# A minibinder against mouse thymic stromal lymphopoietin

The starting design is a three-helix, 83-residue minibinder that sits against mouse thymic stromal lymphopoietin mainly through helices 2 and 3.

Target: YNFSNCNFTSITKIYCNIIFHDLTGDLKGAKFEQIEDCESKPACLLKIEYYTLNPIPGCPSLPDKTFARRTREALNDHCPGYPETERNDGTQEMAQEVQNICLNQTSQILRLWYSFMQSPE

Starting design: MVEEKKKELREILDKHEDELMEVVREYKKEGISKKNILHGVHDVIMKYARGVLQNLTDEEFAKVFSVIPEYIEKYSKKIDEVQ

Predicted complex (target, then binder):
């Protein structure tokens, strides 16, 4: 999907008023070094979508978190033609939740949103 | 009005400048990188901006929101000036 089609103003507004507060509420002040970054608003949305909506080992709950559901809703609502992608549910019940892995991933997503806001369209 | 909201946003951010500078000085004293200091500054700015940024049309939001990058750049320079 080409994220250049998105309404970036609408998405920025939803981030600032809703998703930011869900993300920071989940982090509860935890801080991690930013590893992932992006250089344009479409490139940032690509990474945000990828890292938010796909479960990772140690954090199978990630796509079900409130900020993740609201990210999916924002993309569905403001990215024309964005496909309703099924989450990667290839993980079985064997993946165990590790709090620091979830917090680190959540922190990376928050920092990708910071880069999104600062990046050109 | 967009200009009234921009003025309100600037006033709120200016009112909390001493708090933001204390965060900058404390983080720099702890050896935290400029990038991570700016992340912290951004998070505080977003917390205080919430009330002003609500209930705006997309056009109004884009105009009022433009104040935020100005303040990020201001603190980017202030981080360089501390110590």
């Amino acid at each position: 999907y080409n994220f250049s089609n998105c309404n970036f103003t609408s998405i920025t507004k939803i981030y600032c008023n809703i998703i930011f507060h869900d993300l920071t509420g989940d982090l509860k002040g935890a801080k991690f070094e930013q590893i992932e970054d992006c250089e344009s608003k479409p490139a940032c949305l690509l990474k945000i979508e990828y890292y938010t909506l796909n479960p990772i080992p140690g954090c199978p709950s990630l796509p079900d978190k409130t900020f993740a559901r609201r990210t999916r809703e924002a993309l569905n609502d403001h990215c024309p033609g964005y496909p309703e992608t099924e989450r990667n549910d290839g993980t079985q019940e064997m993946a165990q939740e590790v709090q620091n892995i979830c917090l680190n991933q959540t922190s990376q997503i928050l920092r990708l949103w910071y880069s999104f806001m600062q990046s050109p369209e | 009005m967009v200009e009234e909201k921009k003025k309100e946003l600037r006033e709120i951010l200016d009112k909390h400048e001493d708090e933001l500078m204390e965060v900058v000085r404390e983080y720099k004293k702890e050896g935290i990188s400029k990038k991570n200091i700016l992340h912290g500054v951004h998070d505080v700015i977003m917390k205080y901006a919430r009330g002003v940024l609500q209930n705006l049309t997309d056009e109004e939001f884009a105009k009022v929101f433009s104040v935020i990058p100005e303040y990020i750049e201001k603190y980017s320079k202030k981080i360089d000036e501390v110590q």

Binder helix 2 runs from target Asp37 and Arg111, across Tyr114 and Phe20, to Asn17. Helix 3 covers the target from Thr9 to Cys16. All structures and outcomes here reflect a computational view of the interface, not a measurement.

Replacements are always in the binder, and each round is compared with the current lead, initially the starting design.

## Along helix 2

Round 1 makes H39F, R50P and L53W. His39 hydrogen-bonds to target Gln34, Arg50 to Asn17 and His21, and the Leu53 backbone to Asn17. The set probably makes little difference to predicted binding. Phe39 and Pro50 give up their hydrogen bonds, perhaps offset by Trp53, which bonds to target Asn17 and rests against Cys16.

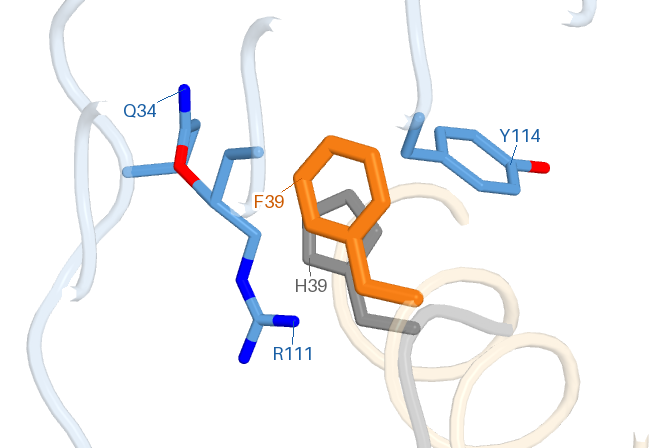
H39F beside target Gln34, Arg111 and Tyr114, with the old side chain gray, the new one orange and target residues blue. Here and below, any dashes link polar atoms that lie close in one sampled model; a bond that most other predictions lack is treated as absent in the text.

Round 2 tries H39Y, H42M and A62Y. Both histidines lie against target Tyr114, while Ala62 grazes Thr9. The modelled effect on binding is a large reduction. The new side chains keep similar neighbors, although hydrogen bonds to target Gln34 and Asn17 disappear. The contacts leave so large a drop unexplained.

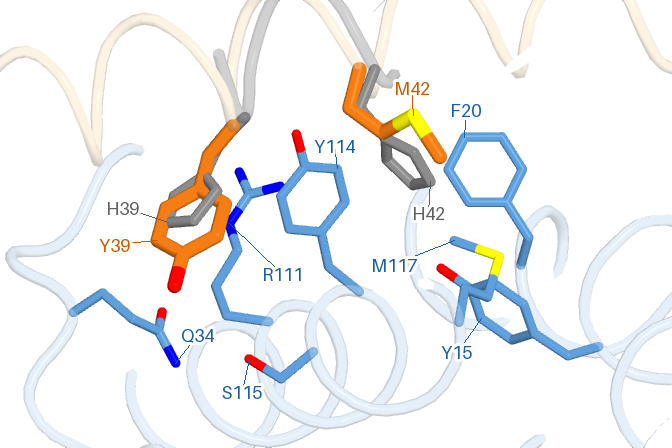
H39Y and H42M near target Arg111, Tyr114 and Met117.

Round 3 combines H39F, H42F, D43L and R50K. The histidines meet target Tyr114, Asp43 forms a salt bridge with Arg111, and Arg50 reaches His21. The variant is expected to bind far less tightly than the current lead. Phe39 and Leu43 gather around target Leu110 while several polar links vanish, suggesting that the added hydrophobic bulk shifts the binder.

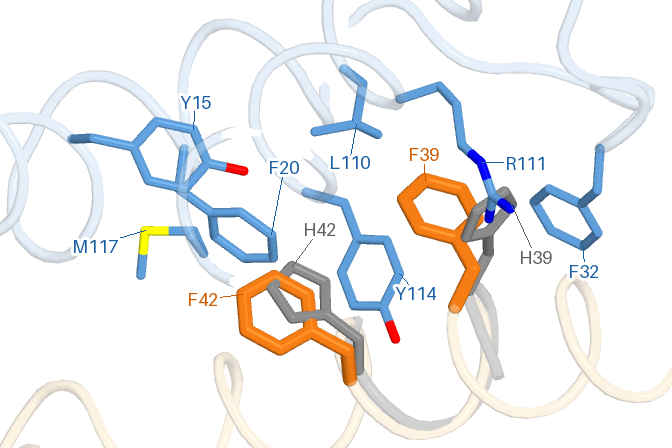
H39F and H42F near target Phe32, Leu110 and Tyr114.

Round 4 introduces Y27W, D43I and Q54W. Tyr27 hydrogen-bonds to target Lys31, Asp43 meets Phe20 and Arg111, and Gln54 brushes Asn17. Introducing these is predicted to lower binding sharply. The binder cannot be placed reliably, so no contacts explain the loss.

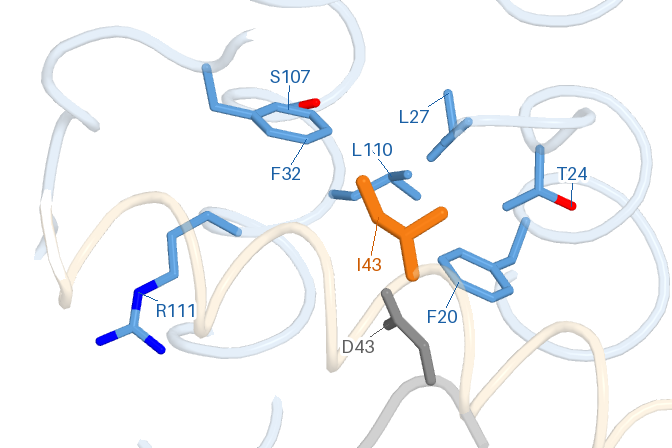
D43I with target Phe20, Leu110 and Arg111.

Round 5 makes H42M, D43Y, M46D and F65Y, where the old residues together cover target Cys16, Phe20, Tyr114 and Met117. The set is predicted to impair binding severely. Again the binder's placement is uncertain; putting a charge on this largely hydrophobic surface is one possible cause.

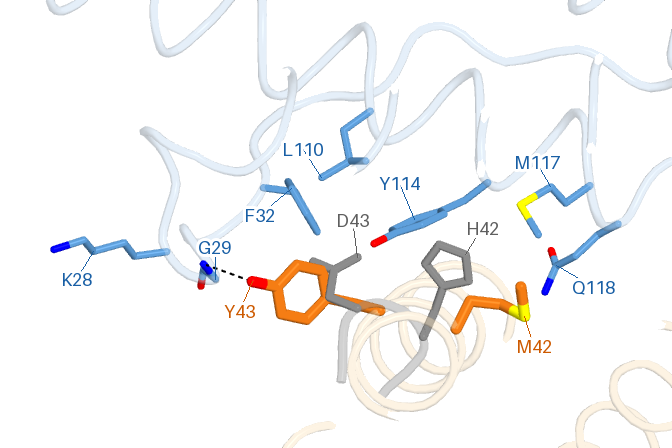
D43Y and H42M with target Leu110, Tyr114 and Met117.

Round 6 tries H39F, D43N, R50P and I79V. His39, Asp43 and Arg50 make polar links to target Gln34, Arg111 and His21 respectively; Ile79 has no lasting contact. The computed effect is improved binding, and this becomes the current lead. Phe39 nestles against target Leu110, Arg111 and Tyr114, Asn43 stays on Phe20, and binder Asn36 now hydrogen-bonds to Arg111. Asparagine may preserve aspartate's fit at a lower cost of shedding water, but its contribution is not isolated.

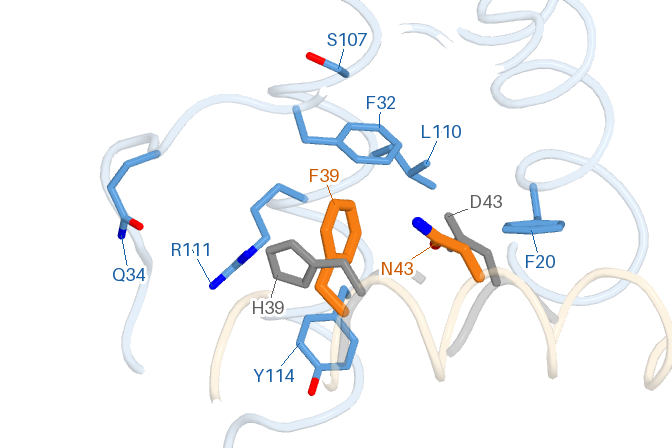
H39F and D43N near target Phe20, Leu110, Arg111 and Tyr114.

## Around target Cys16, Phe20 and Met117

Round 7 combines N36L, F39W, H42W and T57Q. Asn36 bonds to target Arg111, Phe39 and His42 lean on Tyr114, and Thr57 skims Lys13. The variant is expected to bind much less tightly. Trp42 extends to target Cys16 and Phe20, binder Asn43 leaves Phe20, and Leu36 cannot hydrogen-bond through its side chain. Two tryptophans may crowd this face.

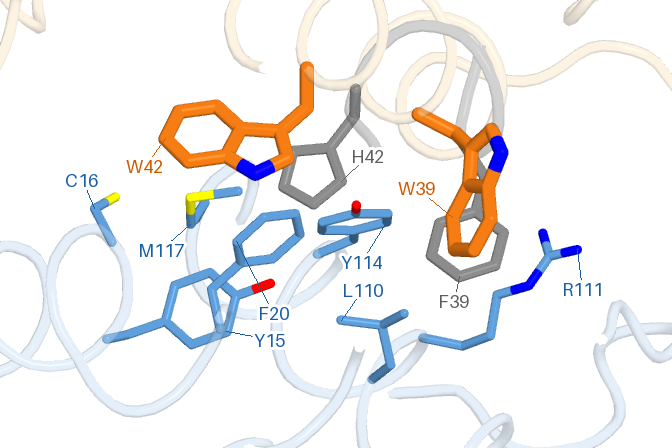
F39W and H42W near target Phe20, Arg111 and Tyr114.

Round 8 makes M46L, L53W and I72D. Met46 covers target Cys16 and Phe20, while Leu53 and Ile72 only graze Asn17 and Gln118. Introducing these is predicted to raise binding, and all three are carried forward. Leu46 additionally reaches target Tyr15 and Met117, and Trp53 lies on Cys16 and bonds to Asn17. Fuller coverage of this hydrophobic patch is the likely benefit.

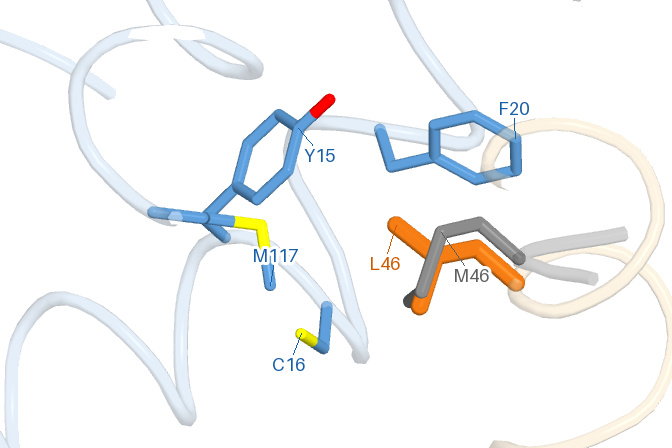
M46L among target Tyr15, Cys16, Phe20 and Met117.

Round 9 tries L38I, H42M, L46D and F65Y. Leu38 and His42 sit by target Tyr114, Leu46 fills the Phe20 patch, and Phe65 meets Thr12 and Met117. The modelled effect is a large loss of binding. Asp46 bonds to target His21 and abandons Tyr15, Cys16 and Met117, plausibly because a carboxylate resists burial there.

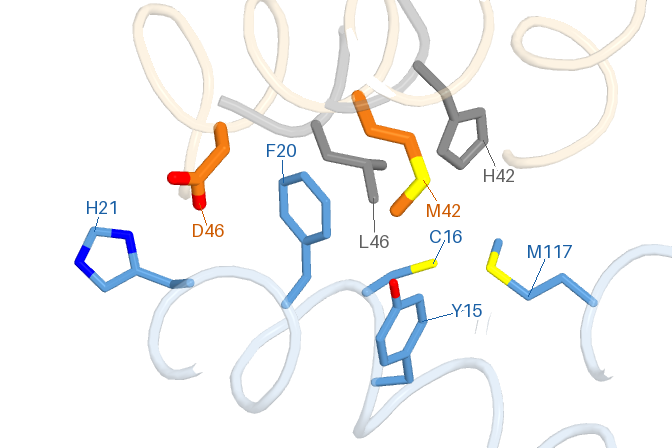
L46D and H42M near target Tyr15, Phe20 and His21, with the old binder laid onto the new pose.

Round 10 introduces N36E, N43Q, W53I and F65Y, whose old residues touch target Gln34, Phe20, Cys16 and Thr12 respectively. The variant is expected to bind less tightly. Glu36 gains a salt bridge to target Arg111, but this may not repay the lost packing at binder positions 53 and 65 or the longer side chain at 43.

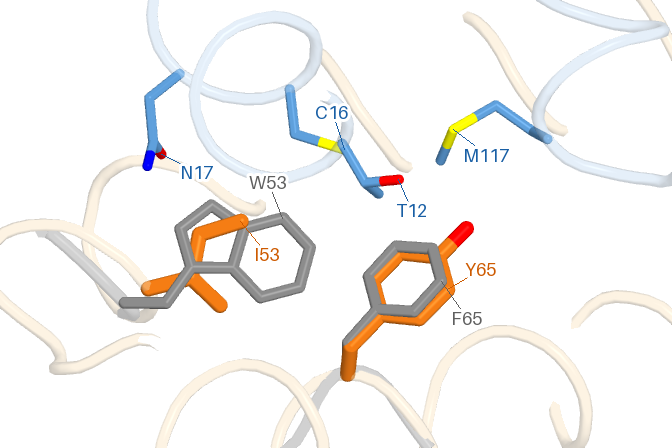
F65Y and W53I near target Thr12, Cys16, Asn17 and Met117.

## The polar rim at target His21 and Arg111

Round 11 makes L46M, P50H and W53I. Leu46 covers the target's Phe20 patch, Pro50 meets His21, and Trp53 bonds to Asn17. The set probably leaves predicted binding about the same. Met46 and Ile53 cover less, but new hydrogen bonds from His50 to target His21 and from binder Gln54 to Asn17 may compensate.

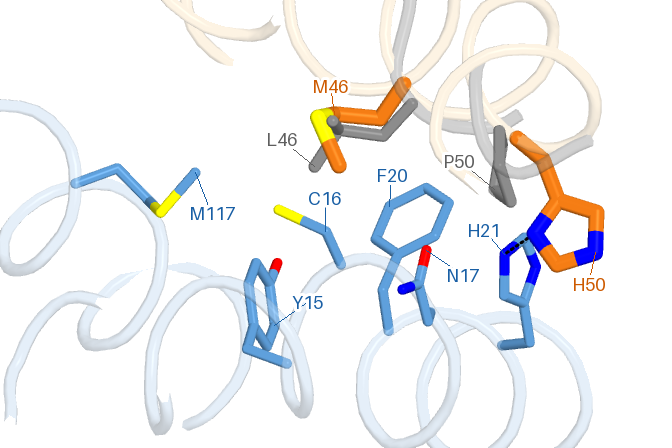
L46M and P50H near target Cys16, Phe20 and His21.

Round 12 tries N36S, F39E and P50E. Asn36 touches target Gln34, Phe39 spans Gln34, Leu110, Arg111 and Tyr114, and Pro50 meets His21. Introducing these is predicted to leave binding intact. Glu39 pairs with target Arg111 while staying against Tyr114, and Glu50 bonds to His21. Charges seem acceptable at these rim positions.

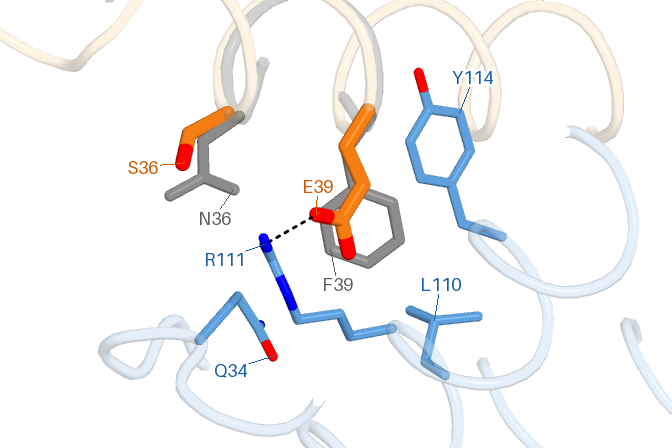
F39E and N36S near target Gln34, Arg111 and Tyr114.

Round 13 combines E22K, N36D and W53R. Glu22 has no lasting contact, Asn36 meets target Gln34, and Trp53 engages Cys16 and Asn17. The variant is expected to bind about as well as the current lead. Arg53 scarcely reaches the target, a loss perhaps balanced by a salt bridge from Asp36 to target Arg111.

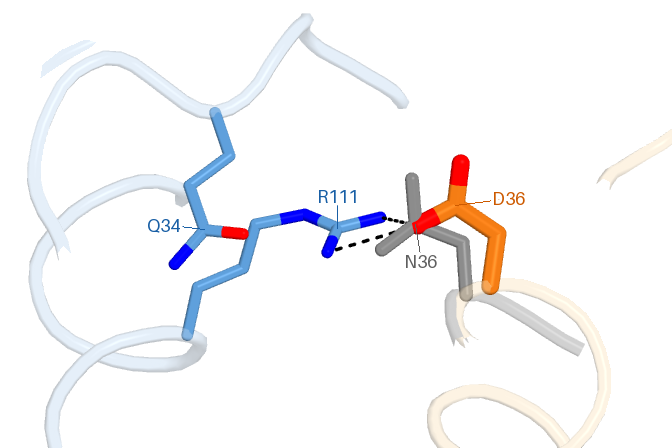
N36D beside target Gln34 and Arg111.

## Helix 3 and the neighboring face of helix 2

Round 14 makes E22K, F65Y and I68V. Only Phe65 has steady contacts, with target Thr12 and Met117. The computed effect is a slight improvement in binding, making this the current lead. Tyr65 retains only target Met117, and Lys22 and Val68 gain no partners, so the contacts do not explain the gain.

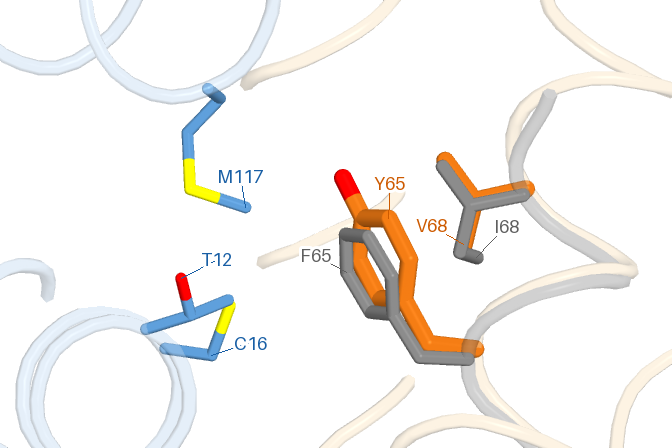
F65Y and I68V with target Thr12, Cys16 and Met117.

Round 15 tries N43I, T57R and F61W. Asn43 rests on target Phe20, Thr57 grazes Lys13, and Phe61 covers Thr12, Lys13 and Cys16. The variant is expected to bind far less tightly. Ile43 moves to target Phe32 and Leu110, Trp61 adds Thr9, and binder Trp53 leaves Cys16, suggesting an unfavorable shift in seating.

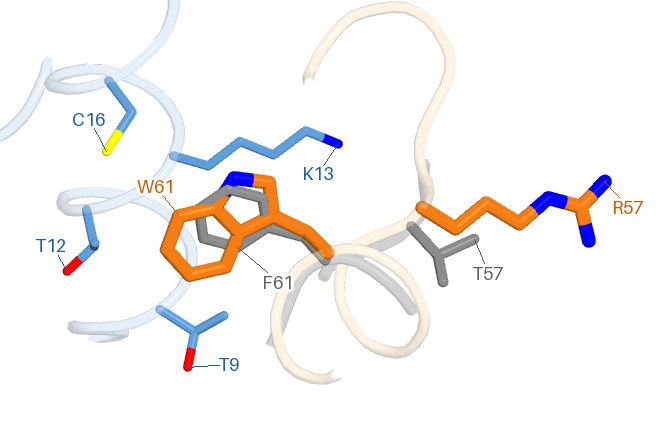
F61W and T57R near target Thr9, Thr12, Lys13 and Cys16.

Round 16 combines F39L, H42V and P50L. Phe39 and His42 share target Tyr114, and Pro50 touches His21. Introducing these is predicted to leave binding essentially unchanged. Leu39 and Val42 keep target Tyr114, while Leu50 spans Asn17 and His21, so aliphatic side chains apparently suffice.

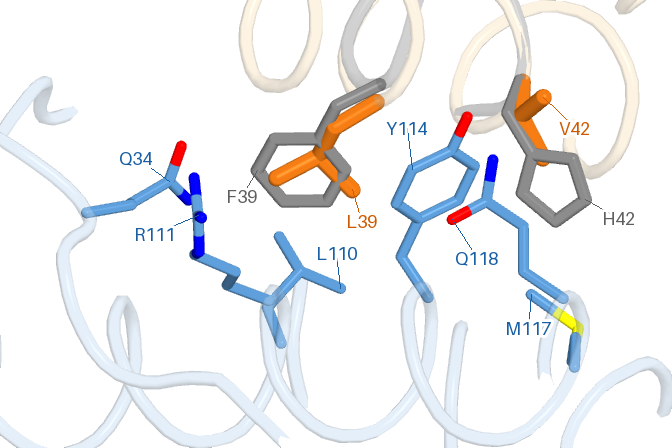
F39L and H42V near target Arg111 and Tyr114.

Round 17 makes N43T, K47Y, Q54T and Y65V. Asn43 meets target Phe20 and Tyr65 meets Met117; Lys47 and Gln54 just brush Phe20 and Asn17. The set probably impairs modelled binding. Thr43 and Tyr47 both touch target Phe20, but Val65 hardly reaches Met117 and binder Trp53 loses its bond to Asn17, which may account for the decline.

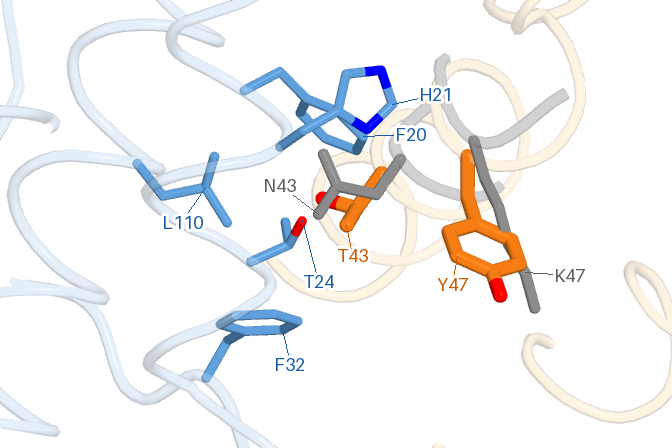
N43T and K47Y near target Phe20 and His21.

## The whole interface

The best design is the round 14 variant, carrying E22K, H39F, D43N, M46L, R50P, L53W, F65Y, I68V, I72D and I79V. Its interface is confidently modelled, and its predicted binding is far better than the starting design's.

Final design: MVEEKKKELREILDKHEDELMKVVREYKKEGISKKNILFGVHNVILKYAPGVWQNLTDEEFAKVYSVVPEYDEKYSKKVDEVQ

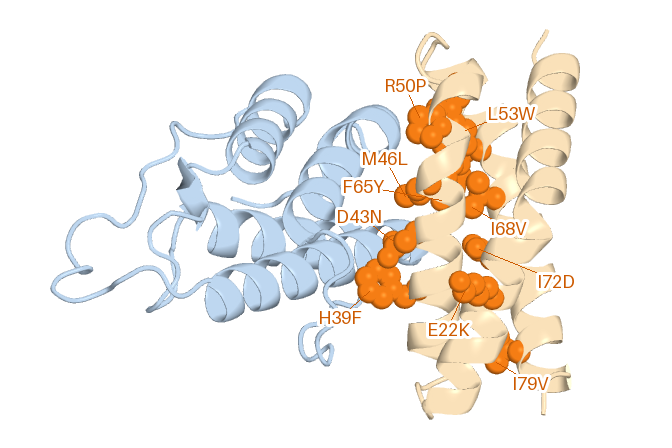
The final complex, with the target pale blue, the binder pale orange and side chains that differ from the start as orange spheres.

At the center, the predictions favor leucine or methionine at binder position 46, over target Cys16 and Phe20, with a small neutral amide, asparagine, at 43. Position 39 needs to reach target Arg111 and Tyr114, as phenylalanine, leucine and glutamate all do, and position 42 suits a compact histidine or valine. On helix 3, the favored designs keep Asp58 paired with target Lys13, Phe61 over Thr12, and an aromatic ring at 65 against Met117. Binder positions 36, 50 and 53 are more permissive.

The predictions disfavor designs with aspartate at 46, hydrophobic or aromatic residues at 43, tyrosine or tryptophan at 39, and methionine, phenylalanine or tryptophan at 42. Because the replacements come in groups, each of these preferences remains an inference.